# Editing an antibody against a bacterial cupin domain

Our target was a bacterial cupin type-2 domain-containing protein: MSDSNWKVFVVDALRSQLDGAPVEYQEFLKVLALSCGIYHLAAGSTDMQSPHDEDEVYHVLSGRARMRLGDEERDVTPGTLLYVGATTDHSFFEIEEDMTLLVFFTGTAG

Our starting binder was an antibody Fv, with heavy-chain and light-chain variable domains: VH: QVQLQESGPGLVKPSETLSLTCAVSGHSSVRLGIWGWIRQPPGRGLEWIGSINHKGETYTNPSLKSRATISVDTSKNQFSLKLNSVTAADTAVYYCARVKHFIHAFDYWGQGTLVTVSS VL: DIQLTQSPSFLSASVGDRVTIICRASQGVAKLLAWYQQKPGKAPKLLIYAASSLQSGVPSRFSGSGSGTEFTLTISSLQPEDFATYYCQQWVGFPLTFGQGTKVEIK

Computed backbone of the complex, before any changes:
């Protein structure tokens, strides 16, 4: 941690650190109130998720897939922002092009 | 926070079924997360047995897939392991644990329960 | 299956020492690697997830690094309470697998 209350990240730098594995997650910021990561899902891969007690935001940087949001489904493409409230069933599926996303979670005590 | 507690018989005879239950508490529900079973033979390392998600879908170690059944009971806020046809090689401490989001690392563990397979 | 091999299997160190434990994977796991601490008679405790991310409540003297096939857990200044067995675990694919463990003893 720096001794300041701010940090700067460059998305292209974060993307360049990915190793090209079919599924990757790298957390680049974790503070009490939130965590931030970059998430990669190759085409045809499975996004194994379950409901959880954190709110989250996804920002789709590249790729094409569908997203389950409770009882509804949406197509997702680059530029899509998704808010998912705590306890909501969600997952990416039918991943047709390699997906790279930013993921932001609210912090939890444990 | 999340609390997990294993229960079940500590002694099982060879060829019989090992049956364990994990109770989930501490402001948590078995519908929130993915839940796993891990075992550790005395003085040895850790072996993942399997995991179950909120939809009841299971992922089981291929080495145990023919004998292991993992299930969830949402009404009791519990999940369970049955391991059929046990031998002395199944003697181990059995842990239940929670998987962290889509990160398949285990962030909360029960205390563990020793199951001895002996005649 | 992805095999994880830790080295050393056993080490002896003094309080205040810098301790380094290596985990090598039989195939690439990117950064999908976790580290656990287990004290005798206790359940494992998650220390590090995603190769370098520190689990909440874990002292800052613990750190992780690496990617692909080689990973390192470092304890910057060994404390008496760090006397334990340490395991790595990959989560890139099923079955989830653990390293064989590294036992850290004081002295």
């Amino acid at each position: 941690m720096s001794d300041s209350n701010w940090k700067v990240f460059v998305v292209d730098a974060l993307r360049s650190q990915l190793d090209g594995a079919p599924v990757e997650y790298q957390e680049f910021l974790k503070v009490l109130a939130l965590s931030c990561g970059i998430y990669h899902l190759a085409a045809g891969s499975t996004d194994m998720q379950s409901p959880h007690d954190e709110d989250e935001v996804y920002h789709v940087l590249s790729g094409r897939a569908r997203m389950r949001l409770g009882d509804e489904e949406r197509d997702v493409t680059p530029g899509t922002l998704l808010y998912v409230g705590a306890t909501t069933d969600h997952s990416f599926f039918e991943i047709e092009e390699d997906m790279t996303l930013l993921v932001f979670f609210t912090g939890t005590a444990g | 926070q999340v609390q997990l507690q294993e229960s079940g018989p500590g002694l099982v005879k060879p060829s019989e079924t090992l049956s364990l239950t994990c109770a989930v508490s501490g402001h948590s529900s078995v519908r929130l997360g993915i839940w796993g079973w891990i075992r550790q033979p005395p003085g040895r390392g850790l072996e993942w047995i399997g995991s179950i998600n909120h939809k009841g879908e299971t992922y089981t170690n291929p080495s145990l897939k023919s004998r292991a059944t993992i299930s969830v009971d949402t009404s009791k806020n519990q999940f369970s392991l049955k391991l059929n046809s046990v031998t002395a090689a199944d003697t181990a401490v059995y842990y239940c644990a929670r998987v962290k989001h889509f990160i398949h690392a285990f962030d909360y563990w029960g205390q563990g329960t020793l199951v001895t397979v002996s005649s | 299956d992805i095999q994880l091999t830790q080295s050393p299997s056993f080490l002896s160190a003094s309080v205040g020492d810098r301790v380094t434990i290596i985990c090598r994977a039989s195939q690439g796991v990117a950064k999908l690697l976790a580290w656990y601490q287990q004290k005798p008679g206790k359940a494992p405790k998650l220390l590090i997830y995603a190769a370098s991310s520190l689990q909440s409540g874990v002292p800052s003297r613990f750190s992780g690094s690496g990617s692909g096939t080689e990973f390192t857990l470092t304890i910057s200044s060994l404390q008496p309470e760090d006397f334990a067995t340490y395991y790595c675990q990959q989560w890139v694919g099923f079955p989830l697998t653990f390293g064989q463990g590294t036992k850290v003893e004081i002295k």

Let's begin with the site, numbering each chain sequentially, without an antibody numbering scheme. The target's strands offered a hydrophobic patch, including Tyr25, Tyr39 and Phe105, with acidic Glu54 and Glu56 nearby. Heavy-chain CDR3 reached into this region, while the other heavy-chain loops met the target's Met48 to His52 loop and Asp89. The light chain lay mainly along target Asp19 to Lys30.

Every structure and binding effect here came from computation, with nothing measured. Each variant was built on the best design so far, which we'll call the current lead.

## Light-chain serine 53 to asparagine

With this edit in place, the binder was predicted to outbind the starting design. In light-chain CDR2, Ser53 had hydrogen-bonded to target Glu27, whereas asparagine only grazed it. Elsewhere, heavy-chain His101 gained a hydrogen bond to target His52 and heavy-chain Phe102 reached target Tyr58, although other contacts disappeared. The local change did not explain the gain, which may have reflected a wider adjustment. This variant became the current lead.

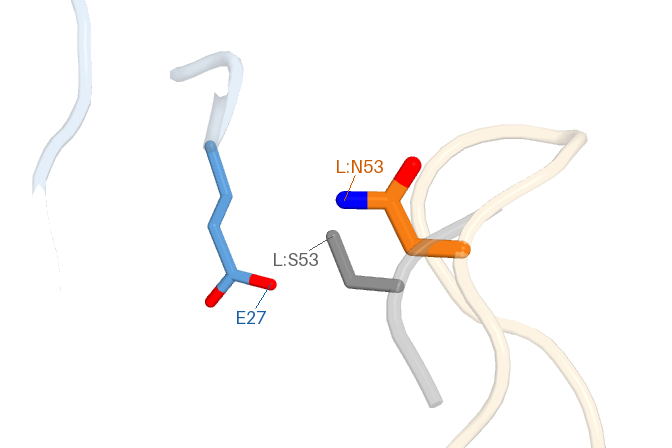
Light-chain serine 53 to asparagine beside target Glu27, with the old side chain gray, the new one orange and the target blue. Here and below, any dashes link polar atoms that lie close in one sampled model; the discussion ignores those that don't recur across predictions.

## Heavy-chain glycine 33 to valine

When this edit was applied, modelled binding weakened sharply. Gly33, in heavy-chain CDR1, used its backbone to hydrogen-bond with target Ser50 and Pro51. Valine kept those bonds, so the contacts offered no explanation. Perhaps a branched side chain crowded the loop or strained a conformation that glycine adopted easily. We kept glycine.

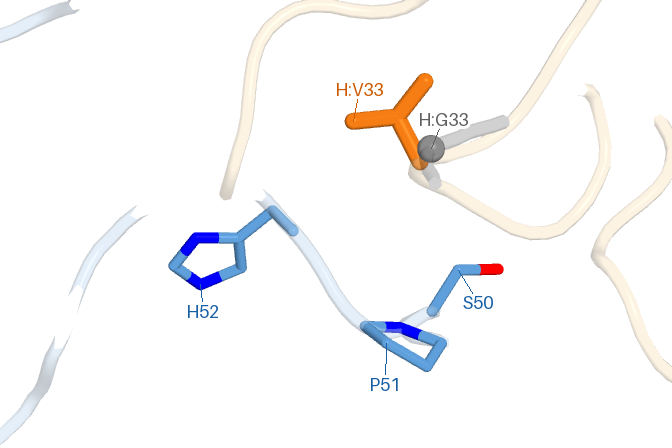
Heavy-chain glycine 33 to valine, with target Ser50, Pro51 and His52.

## Heavy-chain histidine 104 to tyrosine

The binder bearing this edit was predicted to engage the target about as tightly as the current lead. Either ring at this CDR3 position rested against target Met48, and a new contact between light-chain Leu32 and target Ala21 brought no evident benefit. The rings seemed to do the same job, and histidine stayed.

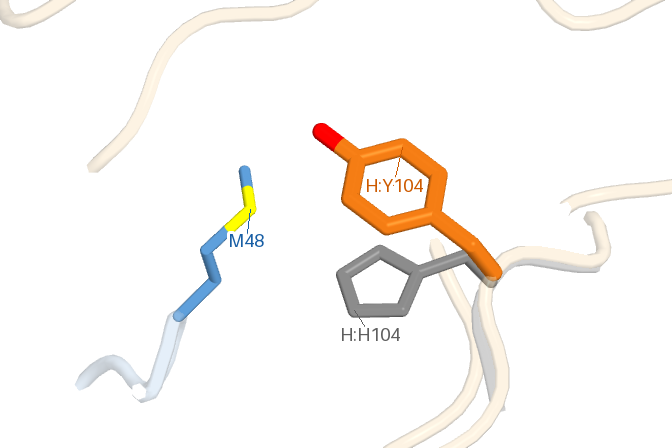
Heavy-chain histidine 104 to tyrosine beside target Met48.

## Heavy-chain phenylalanine 102 to methionine

This edit left the binder's expected affinity about level with the current lead's. From CDR3, heavy-chain Phe102 nestled among target Tyr25, Tyr39, Gln49, Tyr58, Val103 and Phe105. Methionine retained only Tyr25, Tyr39 and Phe105, while neighbouring heavy-chain His101 also picked up Phe105. A flexible hydrophobic side chain could apparently stand in for the ring, but the current lead was unchanged.

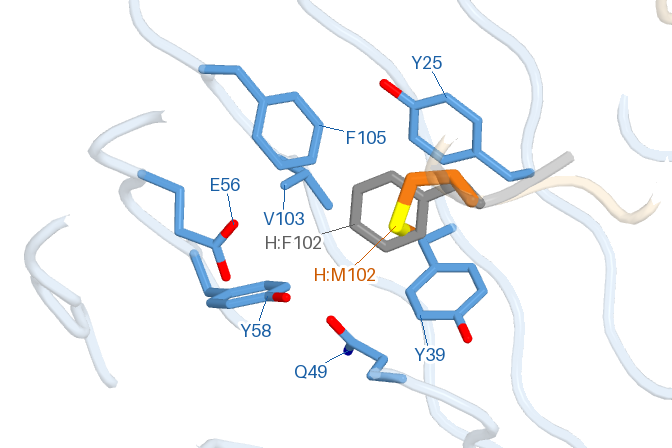
Heavy-chain phenylalanine 102 to methionine among target Tyr25, Tyr39, Tyr58, Val103 and Phe105.

## Light-chain alanine 30 to leucine

Following this edit, predicted binding was greatly reduced. Ala30, in light-chain CDR1, had sat against target Asp19. The leucine variant could not be placed reliably on the target, so we had no new contacts to interpret. A larger greasy group may have fitted poorly beside that acidic loop. Alanine remained.

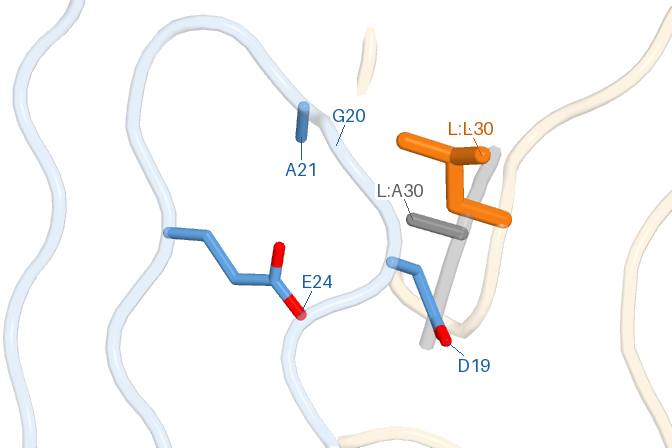
Light-chain alanine 30 to leucine, with target Asp19, Gly20, Ala21 and Glu24.

## Heavy-chain histidine 101 to asparagine and light-chain asparagine 53 to tyrosine

For this variant, computed binding was far weaker than the current lead's. Heavy-chain His101 had hydrogen-bonded to target His52 and Glu56, while light-chain Asn53 had only brushed target Glu27. No trustworthy bound arrangement emerged after the edits. The shorter heavy-chain residue might have missed its partners, or the light-chain tyrosine might have been too bulky. We could not separate the effects, and neither edit was kept.

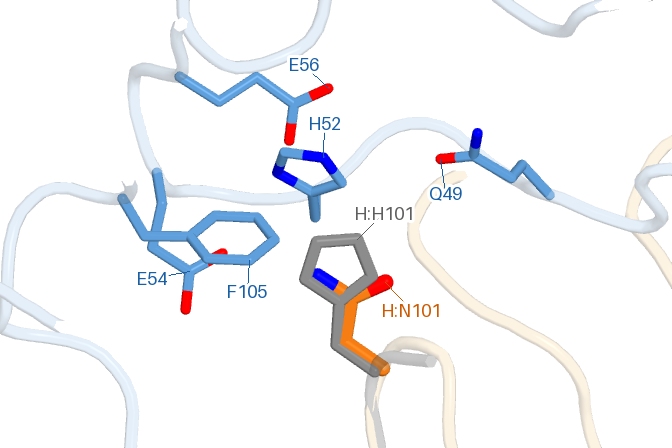
Heavy-chain histidine 101 to asparagine near target His52, Glu54 and Glu56.

## Heavy-chain arginine 31 to tyrosine

With tyrosine at this CDR1 position, the modelled binder appeared to outbind the current lead. Arginine had scarcely reached target Pro51, whereas tyrosine settled against it. Aromatic rings often pair well with proline, which plausibly helped here. Light-chain Leu32 also gained contact with target Ala21. The improvement came despite some losses, including the backbone hydrogen bond between heavy-chain Gly33 and target Pro51, and the edit was carried forward.

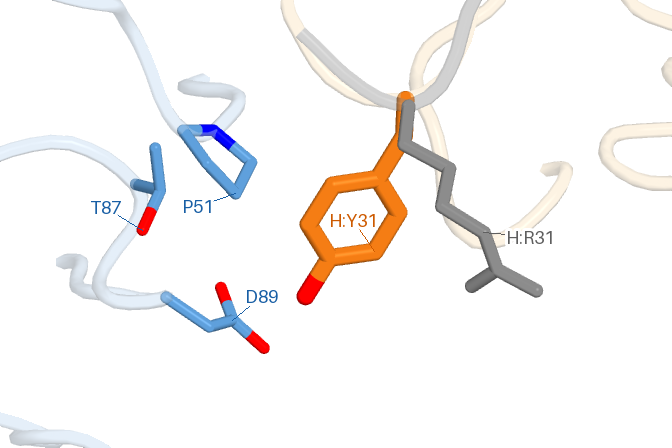
Heavy-chain arginine 31 to tyrosine, with target Pro51, Thr87 and Asp89.

## Light-chain alanine 30 to leucine and asparagine 53 to lysine

When these edits were applied, the predicted hold on the target weakened greatly. Light-chain Leu30 touched target Ala21 as well as Asp19, and light-chain Lys53 hydrogen-bonded to the backbone of target Glu27. Meanwhile, light-chain Leu32 and Tyr49 lost their packing against target Ala21 and Glu27, respectively.

Notice that the new contacts came alongside the loss of established ones. Leucine was the natural suspect, given its earlier result alone, but lysine was never tested separately. Both were dropped.

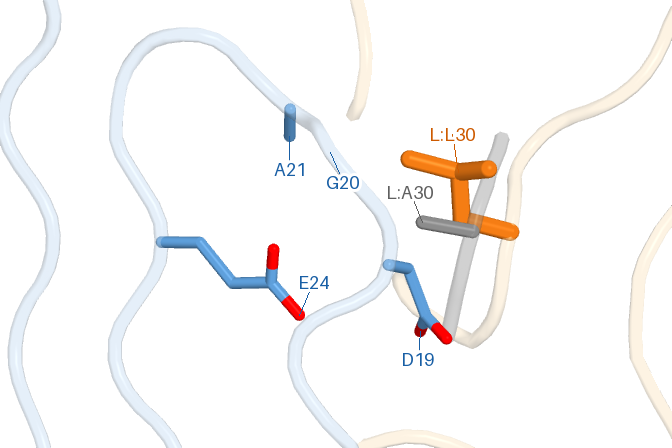
Light-chain alanine 30 to leucine near target Asp19, Ala21 and Glu24.

## Heavy-chain lysine 55 to glutamate and histidine 101 to phenylalanine

The binder bearing this pair was computed to engage the target less tightly than the current lead. In heavy-chain CDR2, Lys55 had formed a salt bridge with target Asp89, though it also lay near the target's positive Arg68. Glutamate replaced that bridge with an acid facing an acid. At heavy-chain position 101, phenylalanine leaned on target His52, as histidine did in the current lead. Charge reversal therefore seemed the likelier cause, although it was not isolated. Neither edit went forward.

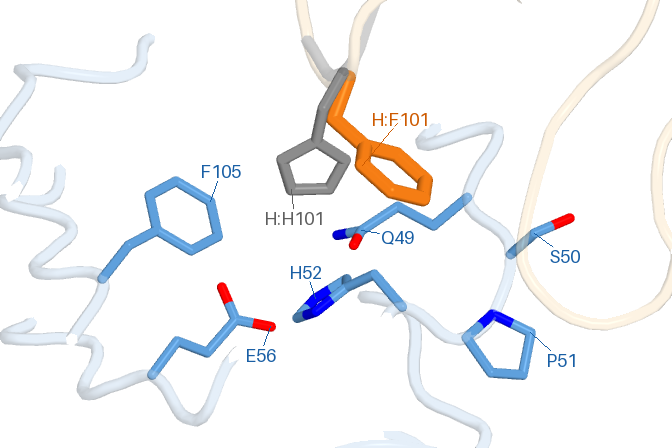
Heavy-chain histidine 101 to phenylalanine near target His52, Glu56 and Phe105.

## Heavy-chain tyrosine 59 to isoleucine and phenylalanine 102 to tryptophan

These edits rendered the antibody a weaker predicted binder than the current lead. Heavy-chain Ile59, in CDR2, preserved tyrosine's contact with target Met48. Heavy-chain Trp102 kept phenylalanine's partners and added target Gln49. The contacts did not account for the decline, a reminder that touching more residues need not mean fitting better. Both edits were set aside.

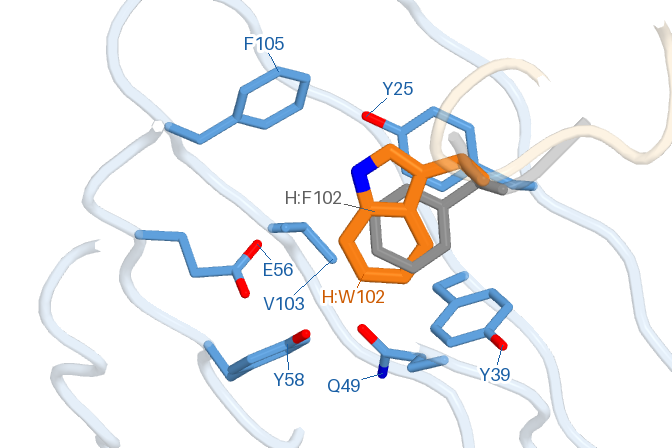
Heavy-chain phenylalanine 102 to tryptophan among target Tyr25, Tyr39, Gln49, Tyr58 and Phe105.

## Heavy-chain asparagine 53 to tyrosine

Following this CDR2 edit, computed binding was essentially unaltered. Asparagine had touched target Met48, and tyrosine extended that contact to Gln49. Around it, light-chain Phe94 regained target Met48 and heavy-chain Phe102 regained target Gln49, while heavy-chain Ile34 lost Met48. The gains and the loss may have cancelled, and the current lead stood.

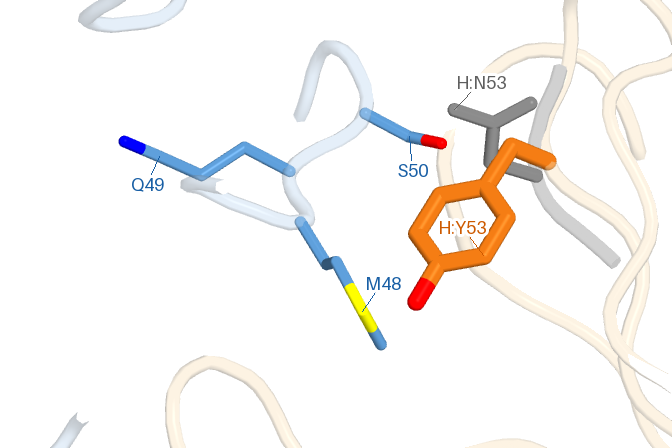
Heavy-chain asparagine 53 to tyrosine beside target Met48, Gln49 and Ser50.

## Light-chain tyrosine 49 to leucine

For this variant, predicted binding was weaker than the current lead's. Although it belonged to the framework, light-chain Tyr49 both lay against target Glu27 and hydrogen-bonded to it. Leucine, shorter and lacking a hydroxyl, made no lasting contact with the target. Losing that polar reach probably explained the decline, and tyrosine stayed.

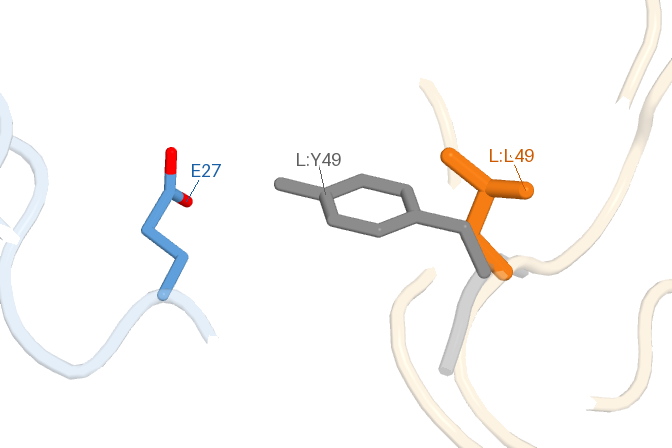
Light-chain tyrosine 49 to leucine beside target Glu27.

## Heavy-chain histidine 101 to arginine

With arginine in place, the binder was expected to outbind the current lead. By this stage, heavy-chain His101 simply rested against target His52. Arginine kept that contact, added a hydrogen bond to it, and formed salt bridges with target Glu54 and Glu56. Its long, positively charged side chain seemed well matched to this acidic patch, supplying a charge that neither asparagine nor phenylalanine had offered. This variant became the current lead.

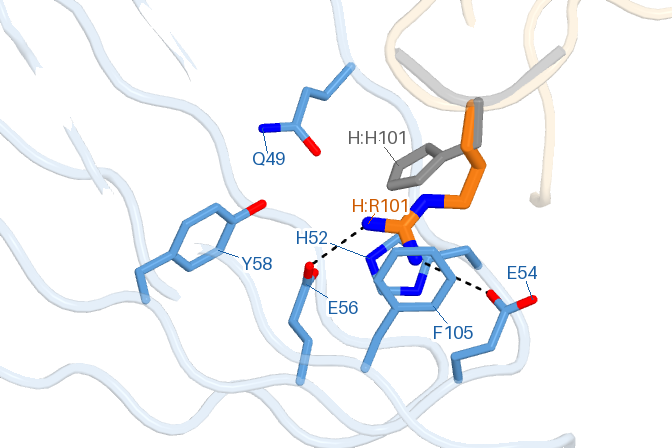
Heavy-chain histidine 101 to arginine near target His52, Glu54 and Glu56.

## Heavy-chain leucine 32 to phenylalanine

When this CDR1 edit was applied, modelled binding fell steeply. Leucine had fitted against target Pro51, His52 and Thr87, and phenylalanine lost His52. That was a modest visible change for so large an effect, but a rigid, flat ring may have suited the space less well than a branched chain. We kept leucine.

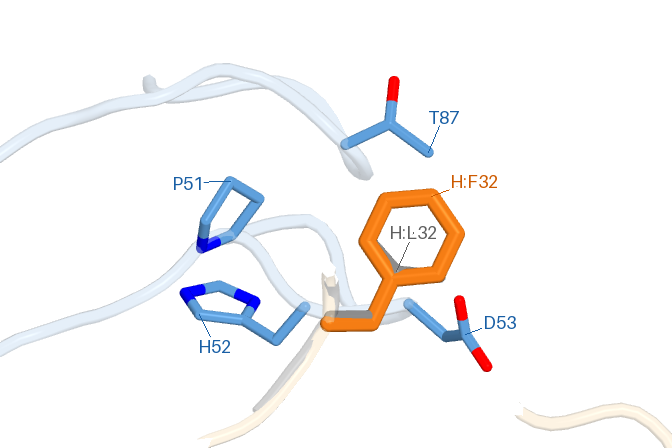
Heavy-chain leucine 32 to phenylalanine, with target Pro51, His52, Asp53 and Thr87.

## Heavy-chain asparagine 53 to methionine and light-chain leucine 32 to asparagine

The binder bearing these edits was predicted to engage the target more tightly than the current lead. Heavy-chain Met53 kept contact with target Met48 and exchanged a hydrogen bond to the backbone of target Gln49 for packing against that residue. Light-chain Asn32 made the opposite trade, giving up packing against target Glu24 for a hydrogen bond to the backbone of Val23.

Nearby in CDR1, light-chain Ala30 reached target Ala21, and light-chain Lys31 gained contact with target Gln26 and a hydrogen bond to the backbone of Gln17. Light-chain Val92 lost target Ala21. Either edit or both could have driven the gain, and they were carried forward together.

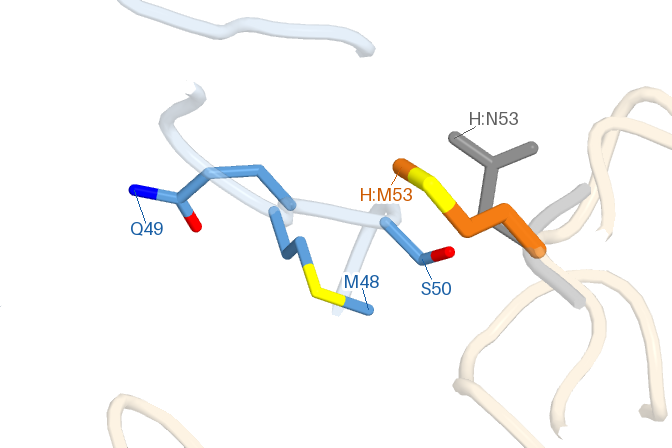
Heavy-chain asparagine 53 to methionine beside target Met48, Gln49 and Ser50.

## Heavy-chain histidine 54 to methionine and phenylalanine 102 to isoleucine

These edits left the binder's computed affinity far below the current lead's. Heavy-chain His54, in CDR2, had hydrogen-bonded to target Ser50 and Asp89, whereas methionine merely touched Pro51 and Asp89. Heavy-chain Ile102 lost target Tyr58 and Val103. Heavy-chain Arg101 gained some packing but lost its hydrogen bond to target His52 and its salt bridge with Glu56.

Methionine at heavy-chain position 102 had earlier shed Tyr58 and Val103 without evident cost, so the missing polar bonds seemed the likelier cause. Neither edit could be blamed individually, and neither was kept.

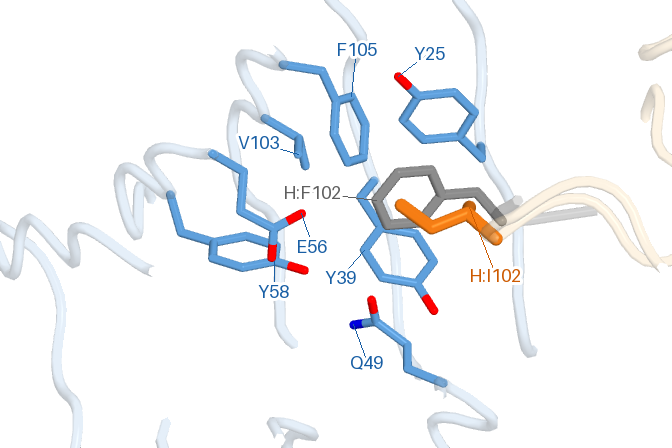
Heavy-chain phenylalanine 102 to isoleucine among target Tyr25, Tyr39, Tyr58, Val103 and Phe105.

## The edits taken together

The overall best design combined heavy-chain arginine 31 to tyrosine, asparagine 53 to methionine and histidine 101 to arginine with light-chain leucine 32 to asparagine and serine 53 to asparagine. It was predicted to bind far better than the starting antibody, through a confidently modelled interface.

Its sequence was: VH: QVQLQESGPGLVKPSETLSLTCAVSGHSSVYLGIWGWIRQPPGRGLEWIGSIMHKGETYTNPSLKSRATISVDTSKNQFSLKLNSVTAADTAVYYCARVKRFIHAFDYWGQGTLVTVSS VL: DIQLTQSPSFLSASVGDRVTIICRASQGVAKNLAWYQQKPGKAPKLLIYAASNLQSGVPSRFSGSGSGTEFTLTISSLQPEDFATYYCQQWVGFPLTFGQGTKVEIK

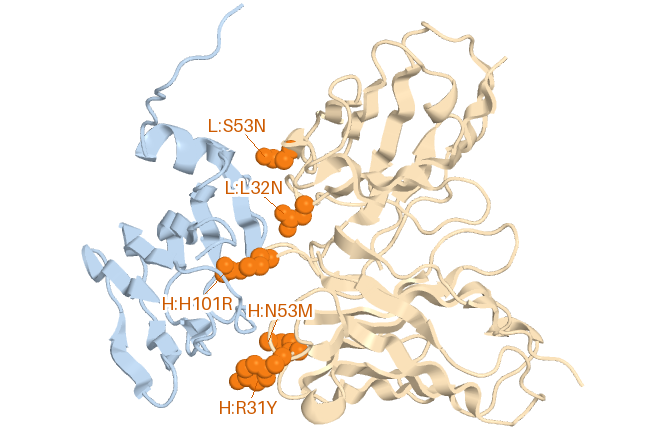
The whole final complex, with the target pale blue, the binder pale orange and side chains differing from the start as orange spheres.

So what did this target want? In heavy-chain CDR3, the predictions favored arginine at 101 against target Glu54 and Glu56, beside phenylalanine or methionine at 102 in the hydrophobic patch. Along the target's Met48 to His52 loop, they favored heavy-chain Tyr31, Leu32 and Gly33, and accepted histidine or tyrosine at 104. Near target Asp89, the favored designs retained hydrogen-bonding His54 and positive Lys55 on the heavy chain. On the light chain, the predictions favored a small residue at 30, Asn53, and Tyr49 bonded to target Glu27. Polar light-chain Asn32 and hydrophobic heavy-chain Met53 were favored as a pair.

The predictions argued against extra bulk at heavy-chain positions 32 and 33 or light-chain position 30, and against losing light-chain Tyr49. Less directly, since the evidence came from paired edits, they also discouraged placing an acid beside target Asp89 or giving up the hydrogen bonds around it.